A tyrosine near the C-terminus of the tyrosine recombinase XerC, from Actinomycetota, is the landmark of this binding site. Two helices of a 94-residue minibinder meet over its ring, beside a patch of nonpolar side chains with charged residues around the rim. All structures and binding outcomes here come from computational prediction, and none has been measured.

The target, possibly one domain of the full protein: MPAPANAGRKYPAEPLTPDEAQALIDAITGRGPLAVRNRALVALMWRSGLRVSEALALRPADVDERQGTVRVREGKGRKDRVAVIDSRGLGYVRAWTEVRRGLGLNGRQPLFCSVGAGAQRQAGQPLDPSYVRRLLPKLGTAAGIDKRVHPHGLRHTMATEMVERGLPLHVIAGQLGHSSTATTDTYLAKLMPSDRIKAMRAAGWDLDEQP

The starting binder: VKLSKKDQEKLMLLAQILYLFDREEFIEETGSTDSQEYIDWLIKGSVRMLSKFFGVEEGDMAELLRDALEEVKRDVRRAARENGLDPDDDRRRR

Structure prediction before any mutation:
Amino acid sequence: MPAPANAGRKYPAEPLTPDEAQALIDAITGRGPLAVRNRALVALMWRSGLRVSEALALRPADVDERQGTVRVREGKGRKDRVAVIDSRGLGYVRAWTEVRRGLGLNGRQPLFCSVGAGAQRQAGQPLDPSYVRRLLPKLGTAAGIDKRVHPHGLRHTMATEMVERGLPLHVIAGQLGHSSTATTDTYLAKLMPSDRIKAMRAAGWDLDEQP
Amino acid sequence: VKLSKKDQEKLMLLAQILYLFDREEFIEETGSTDSQEYIDWLIKGSVRMLSKFFGVEEGDMAELLRDALEEVKRDVRRAARENGLDPDDDRRRR
């Protein structure tokens, strides 16, 4: 397979289109626990905009399936936040939650954890962000995506979707979580407050009826 | 090339998002803190997608995006100075 056009390491990953983001998920084939987990992980990062480190730090209780929210605990230098997720992302998470229960895992293990596949791996262990960073390019190749595929690109995909739906900067910043520097905090603090969950729902991050 | 008012507003918003959110990745990947290299890096990473998004050739898109990113840079620096901060301070808050 030829390298993606932007395979150089000197610039950020390109944003994906929503169809390309879905194609990454669809490239995860199979029905086993590993595939179900990986589809949920990629779908959650896309539909909530979480960083890979934030997604891998989640506990089951951090996802409120009824409210369509994800509690994001503080990463280094960042404030805790509540991120919105839609039924599209939640559908994949529910599928994984069911498989996770069948593996005997509980609320003390990370939401996204090892499944016990392969030699010497135990179920329920934390995943390393490098696993995801290696997984996504492979999925991009399998999906025929001619771009550098990286978790950061999924955040930009969601950001672009939010812009297209007319959401203002402070809502987008609240959803994605910006880097907290004195300069960026000062700039963003001048923005008007709004009810971010309401704005996201009105812009199309809807909760559909459960299947 | 000229964007509609609505598309110019979207471009400014996208430029704000790129500029504010990718600084840490830029430093990690390149080892640089130079603001011109940062803007160049942002343009190279986004121009192809934004060209398709706005229906504008890549050369024109690069110019539009550079203008937007330079405006964001000026606005961020102005806000920092008006609040007694060093506009070049990239350190994360503790």

That tyrosine is the target's Tyr187. The binder's first helix runs from it across the nonpolar patch, the second lies against the target's N-terminal loop, and the third covers Tyr187 and its neighbors. Each mutant is built on the incumbent, the best design so far, and compared with it.

## Mutant 1: L18M and R91K

The binder's Leu18, in the first helix, only grazes the target's His156, while Arg91, in the tail, brushes Thr181 and Ala182. Where L18M and R91K are made, predicted affinity is essentially preserved, and the starting design stays the incumbent. Neither new residue holds a steady contact, so these conservative swaps probably have little to disturb.

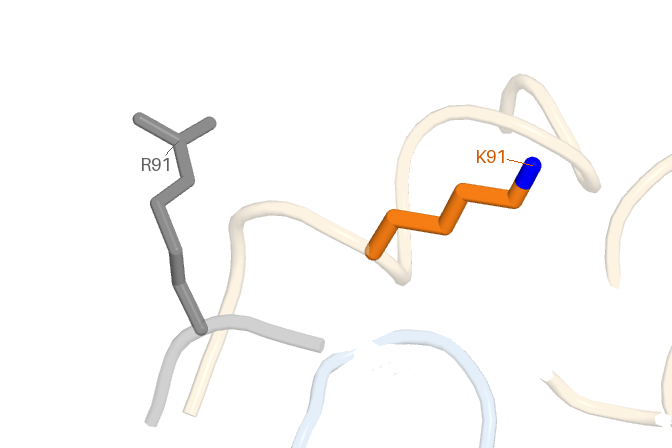
R91K, with the old binder laid onto the new pose, has no target residue near enough to draw; close-ups show old side chains in gray, new ones in orange and target residues in blue. In every panel, a dashed line is a polar contact in that particular model; the text follows the consensus of the predictions, so the two can differ.

## Mutant 2: R48A and A79R

In the binder's second helix, Arg48 forms a salt bridge with the target's Glu14 and a hydrogen bond to the backbone of Asp146. Ala79, in the third helix, rests on the target's Tyr187. With R48A and A79R, modelled binding persists about unchanged, and neither is kept.

Ala48 hardly reaches the target's Glu14, while Arg79 still leans on Tyr187. The salt bridge may be worth little, as is common for exposed ion pairs, or the other substitution may offset its loss.

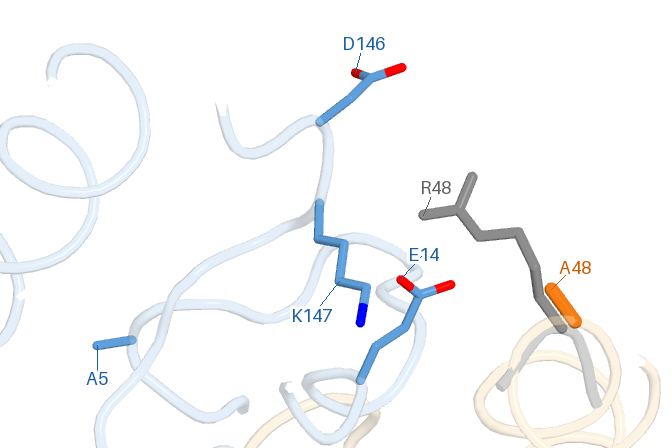
R48A beside the target's Glu14, Asp146 and Lys147.

## Mutant 3: K10V, F21K and E25R

These substitutions all fall in the binder's first helix. Lys10 lies against the target's Val163, Phe21 nestles among Ala173, Leu176 and His178, and Glu25 hydrogen-bonds to His152. This variant's predicted affinity decreases sharply relative to the incumbent, and it is dropped.

It has no reliably placed complex from which to read contacts. Putting a charged lysine into a largely nonpolar pocket is a plausible cause, but the charge changes at binder positions 10 and 25 could matter too.

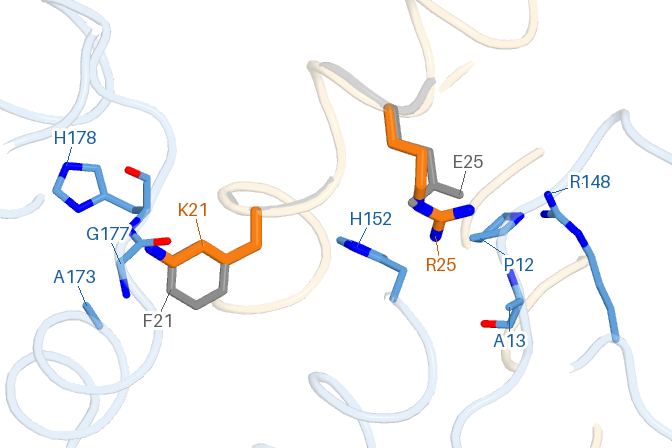
F21K and E25R, laid onto the earlier design's pose, near the target's His152, Ala173 and His178.

## Mutant 4: F21A and R48D

F21A removes the binder's ring from that same pocket, and R48D reverses the charge paired with the target's Glu14. The computed binding call is a loss, so the incumbent stands.

Ala21 only skims the target's Arg51, Arg155 and His178, and Asp48 puts a negative charge close to Glu14. An emptied pocket and electrostatic repulsion are both reasonable explanations, and this mutant cannot separate them.

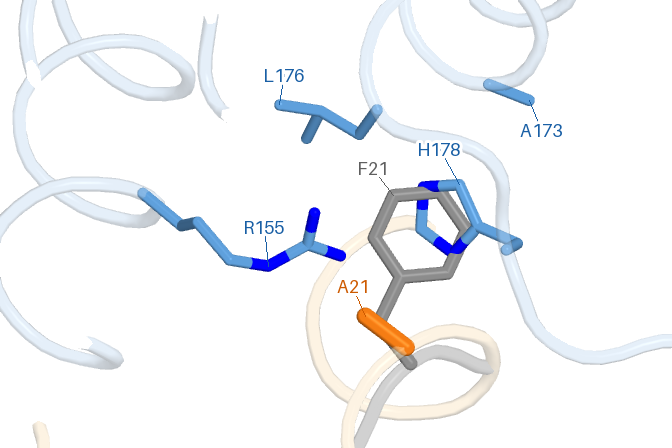
F21A with the target's Arg155, Ala173, Leu176 and His178.

## Mutant 5: K10I, D75Q and D90P

The binder's Lys10 touches the target's Val163, Asp75 sits against Tyr187, and Asp90 in the tail grazes Thr181. Introduced together, K10I, D75Q and D90P give a predicted affinity that is compromised, and they are set aside.

Again the pose is too uncertain for contacts to explain the result. Both mutants with a branched nonpolar residue at binder position 10 have fared poorly, though each carries other changes.

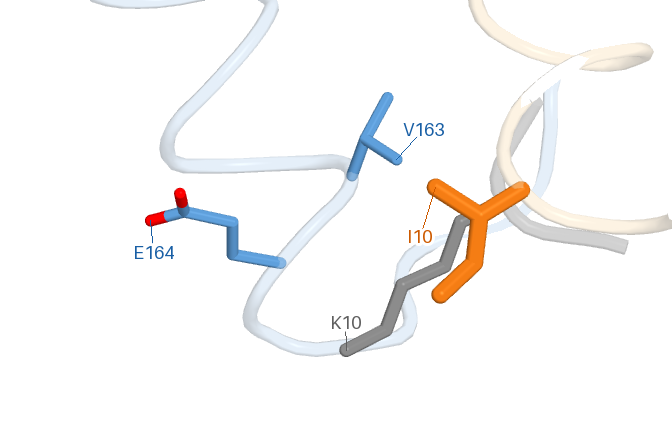
K10I next to the target's Val163 and Glu164.

## Mutant 6: L14H

The binder's Leu14, in the first helix, contacts the target's Val163 at the edge of the nonpolar patch. Where L14H alone is made, predicted affinity climbs steeply, and this mutant becomes the incumbent.

His14 keeps the contact with the target's Val163, adds Thr160 and hydrogen-bonds to Glu164. Histidine seems well suited to this boundary, offering a flat face for packing and a ring nitrogen for the carboxylate. The rest of the helix appears to settle too: the binder's Lys10 gains a salt bridge to the target's Glu164, Leu18 meets His156, and Phe21 reaches Leu188.

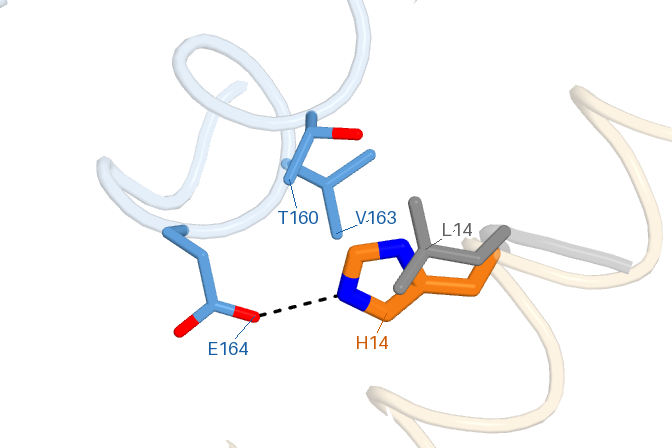
L14H with the target's Thr160, Val163 and Glu164.

## Mutant 7: L20F and D90Q

The binder's Leu20 sits among the target's Thr184, Tyr187 and Leu188, while Asp90 is only lightly in touch with Thr181. With L20F and D90Q, modelled binding deteriorates, and the L14H design holds its place.

Phe20 retains leucine's partners and adds the target's Leu169, and Gln90 remains peripheral. However, the binder's Phe21 loses the target's Leu188, and Val76 loses Thr184. The larger ring may be crowding its neighbors off the surface.

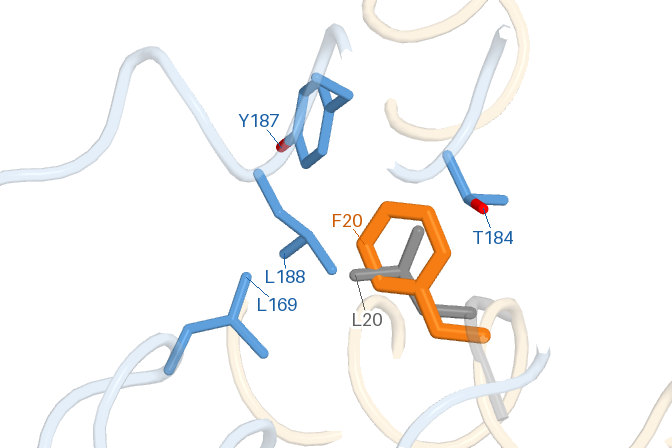
L20F among the target's Leu169, Thr184, Tyr187 and Leu188.

## Mutant 8: L20F, R23K and E25S

L20F returns in different company. The binder's Arg23 brushes the target's Ser180 and Thr181, and Glu25 lies against His152. The variant's expected affinity is lower than the incumbent's, so it is not kept.

Lys23 makes no lasting contact, and Ser25 scarcely reaches the target's His152. Phe20 occupies leucine's spot, and the binder's Phe21 and Val76 lose the same contacts as before. The repetition points toward phenylalanine being too bulky here, although it is never tested alone.

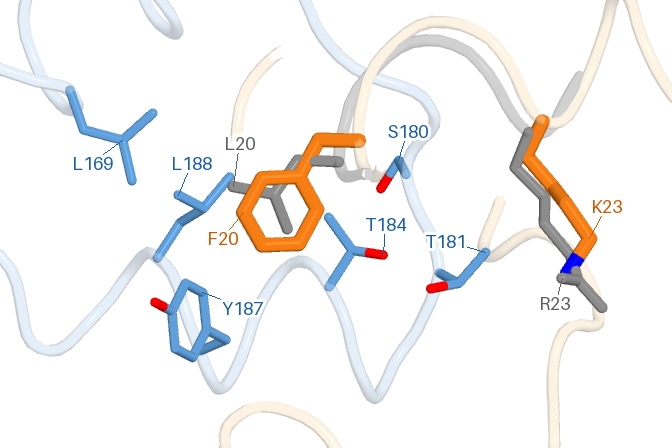
L20F and R23K near the target's Ser180, Thr181, Thr184, Tyr187 and Leu188.

## Mutant 9: D90S

This time the binder's Asp90, with its glancing contact to the target's Thr181, changes by itself. The predicted binding call for D90S is no real change, and the incumbent remains.

Ser90 is just as marginal, and the binder's Arg93 loses some packing against the target's Ser180 and Thr181 at no evident cost. Tolerance at position 90 adds a little to the suspicion that L20F was the trouble in mutant 7.

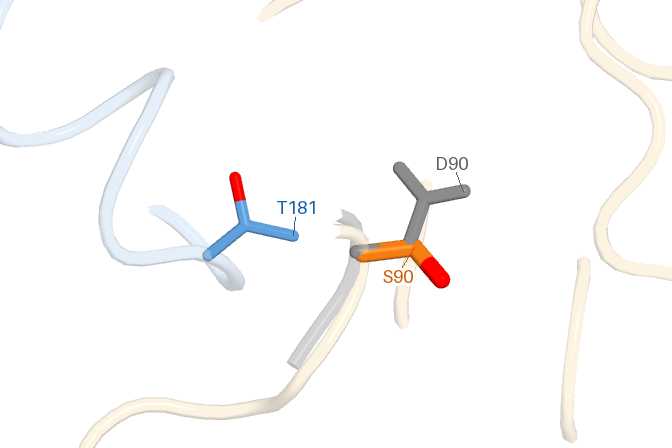
D90S beside the target's Thr181.

## Mutant 10: K10R and I17V

In the incumbent, the binder's Lys10 lies against the target's Val163 and forms a salt bridge with Glu164, while Ile17 rests on Ile172. Introduced into the binder, K10R and I17V give a computed affinity that is improved, and both are carried forward.

Arg10 keeps the salt bridge but gives up the packing. Val17 touches the target's Val163 as well as Ile172, and the binder's Leu20 now reaches Leu169. The smaller valine may let the helix seat more snugly, or arginine may pair better with the carboxylate; the credit belongs to the pair.

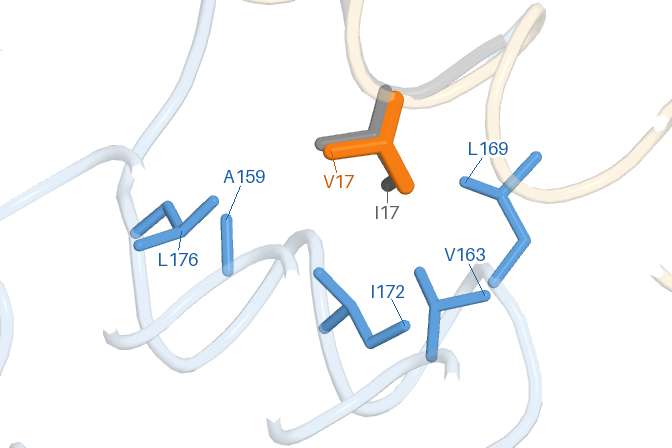
I17V facing the target's Ala159, Val163, Leu169, Ile172 and Leu176.

## Mutant 11: F21H, M49Q and D90N

The binder's Phe21 now contacts the target's Ala173, Leu176, Gly177, His178 and Leu188. Met49, in the second helix, touches the target's Pro15 and Thr160, and Asp90 still skims Thr181. Where F21H, M49Q and D90N are made, predicted affinity holds roughly level, leaving the incumbent in place.

His21 keeps the target's Ala173 and Leu176, Gln49 keeps Pro15, and Asn90 stays on the fringe. The pocket seems to accept a somewhat polar ring, so phenylalanine's wider reach may be dispensable.

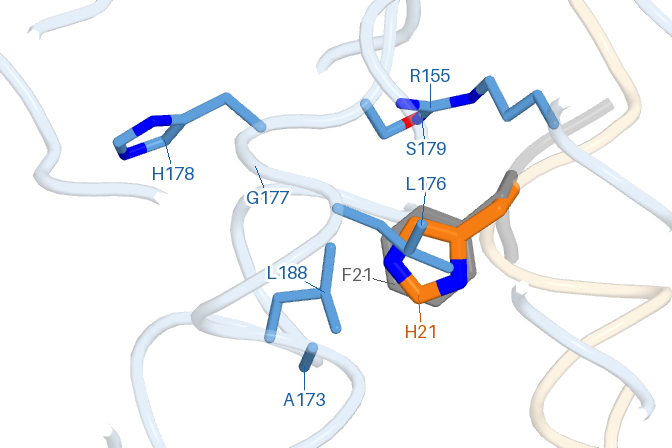
F21H in the pocket around the target's Ala173, Leu176, His178 and Leu188.

## Mutant 12: F21M, G45L and F53A

Here the binder's Phe21 changes along with two residues of the second helix. Gly45 hovers near the target's Pro12, Glu14 and Pro15, and Phe53 lies on Thr160 and Glu164. With F21M, G45L and F53A, modelled binding improves, making this the new incumbent.

Met21 holds the target's Ala173, Leu176 and His178. Leu45 reaches Pro12 and His156 on the target, while Ala53 is almost out of contact. Leucine plausibly fills a gap and is a better helix former than glycine, but none of these substitutions is isolated.

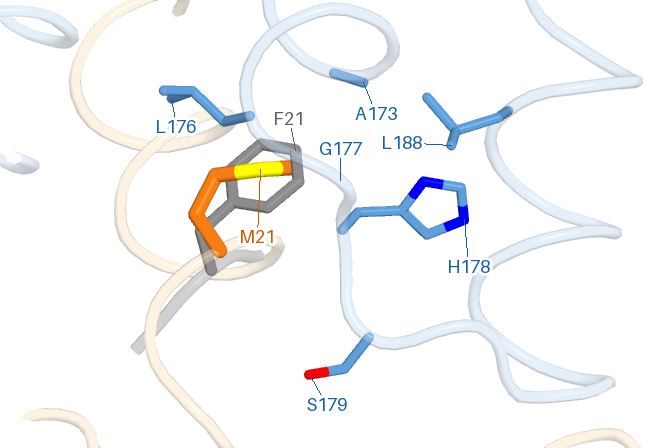
F21M with the target's Ala173, Leu176, His178 and Leu188.

## Mutant 13: L85R

The binder's Leu85, in the loop after the third helix, touches the target's Ala182. Relative to the incumbent, the L85R variant has a closely matched predicted affinity and is not adopted.

Arg85 makes the same contact. At this edge of the interface, arginine's aliphatic stem can probably stand in for leucine while its charge stays in water.

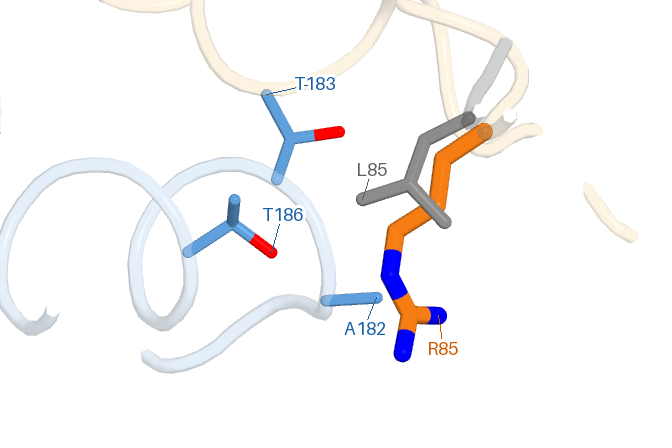
L85R near the target's Ala182, Thr183 and Thr186.

## Mutant 14: Q16F, L20D and L45R

The binder's Gln16 lies against the target's Leu169 and hydrogen-bonds to Tyr187. Leu20 sits among the target's Leu169, Thr184, Tyr187 and Leu188, and Leu45 spans Pro12 and His156. For Q16F, L20D and L45R, the computed binding call is a large loss, and all are discarded.

Phe16 takes over leucine 20's former partners but cannot make glutamine's hydrogen bond. Asp20 bonds to the target's His178 instead, and Met21 shifts away from Ala173. Arg45 keeps its packing and adds hydrogen bonds to the target's His156 and the Ala13 backbone. These new bonds probably fail to repay the cost of putting a charge in the nonpolar core, though any of the substitutions could contribute.

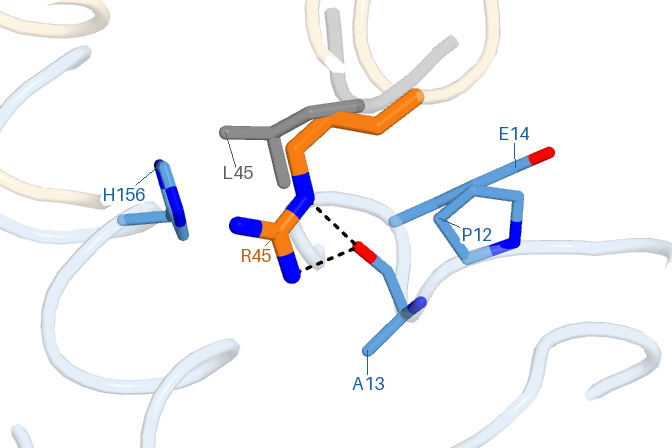
L45R with the target's Pro12, Ala13, Glu14 and His156.

## Mutant 15: V17W and R92L

The binder's Val17 fits against the target's Val163 and Ile172, while Arg92 in the tail touches Arg78 despite their like charges. Introduced together, V17W and R92L leave predicted affinity severely compromised, and the incumbent stays.

Trp17 contacts the target's Ala159, Ile172 and Leu176, but the binder's Leu20 loses Leu188 and Met21 loses Leu176. Leu92 only skims the target loop from Ser179 to Thr181. Removing a repulsion would be expected to help, so the likelier culprit is tryptophan wedging the first helix out of position.

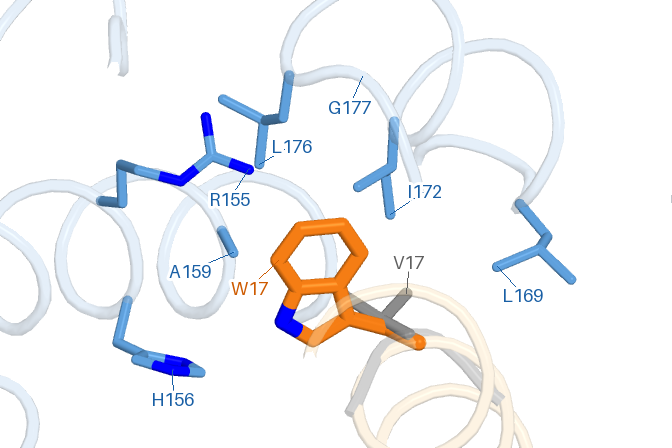
V17W among the target's Ala159, Leu169, Ile172 and Leu176.

## What this target wants

The best design overall is mutant 12, which carries K10R, L14H, I17V, F21M, G45L and F53A. It has a confidently modelled interface and is predicted to bind far better than the starting design.

Its sequence: VKLSKKDQERLMLHAQVLYLMDREEFIEETGSTDSQEYIDWLIKLSVRMLSKAFGVEEGDMAELLRDALEEVKRDVRRAARENGLDPDDDRRRR

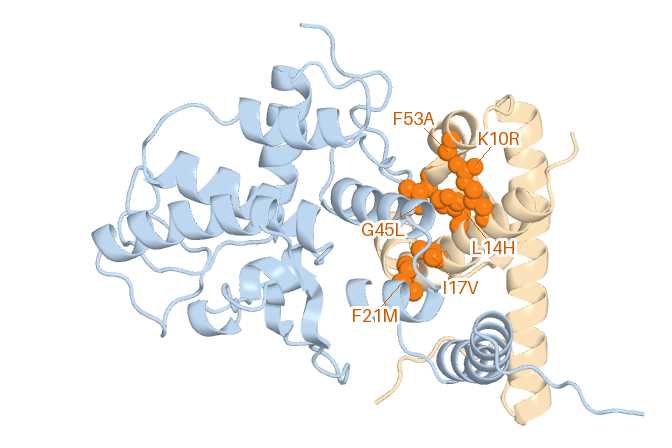
The final complex, with the target in pale blue, the binder in pale orange and side chains that differ from the start as orange spheres.

The binder's first helix carries the interface. The clearest preference in the predictions is histidine at binder position 14, packing on the target's Thr160 and Val163 while hydrogen-bonding to Glu164. A positive residue at binder position 10 complements the same glutamate.

Further along the binder, the predictions favor moderate, uncharged side chains: valine at 17 against the target's Val163 and Ile172, leucine at 20 beside Tyr187, and methionine or a ring at 21 against Ala173 and Leu176. Leucine at binder position 45 adds packing on the target's Pro12 and His156, while positions 85 and 90 look permissive.

The changes to avoid appear to be bulky aromatics at binder positions 17 and 20, charges at 20 and 21, alanine at 21, and an acid facing the target's Glu14. Those warnings all come from mutants with several substitutions, so they remain inferences. Overall, the predictions favor a snug nonpolar center with matched polar partners at its rim.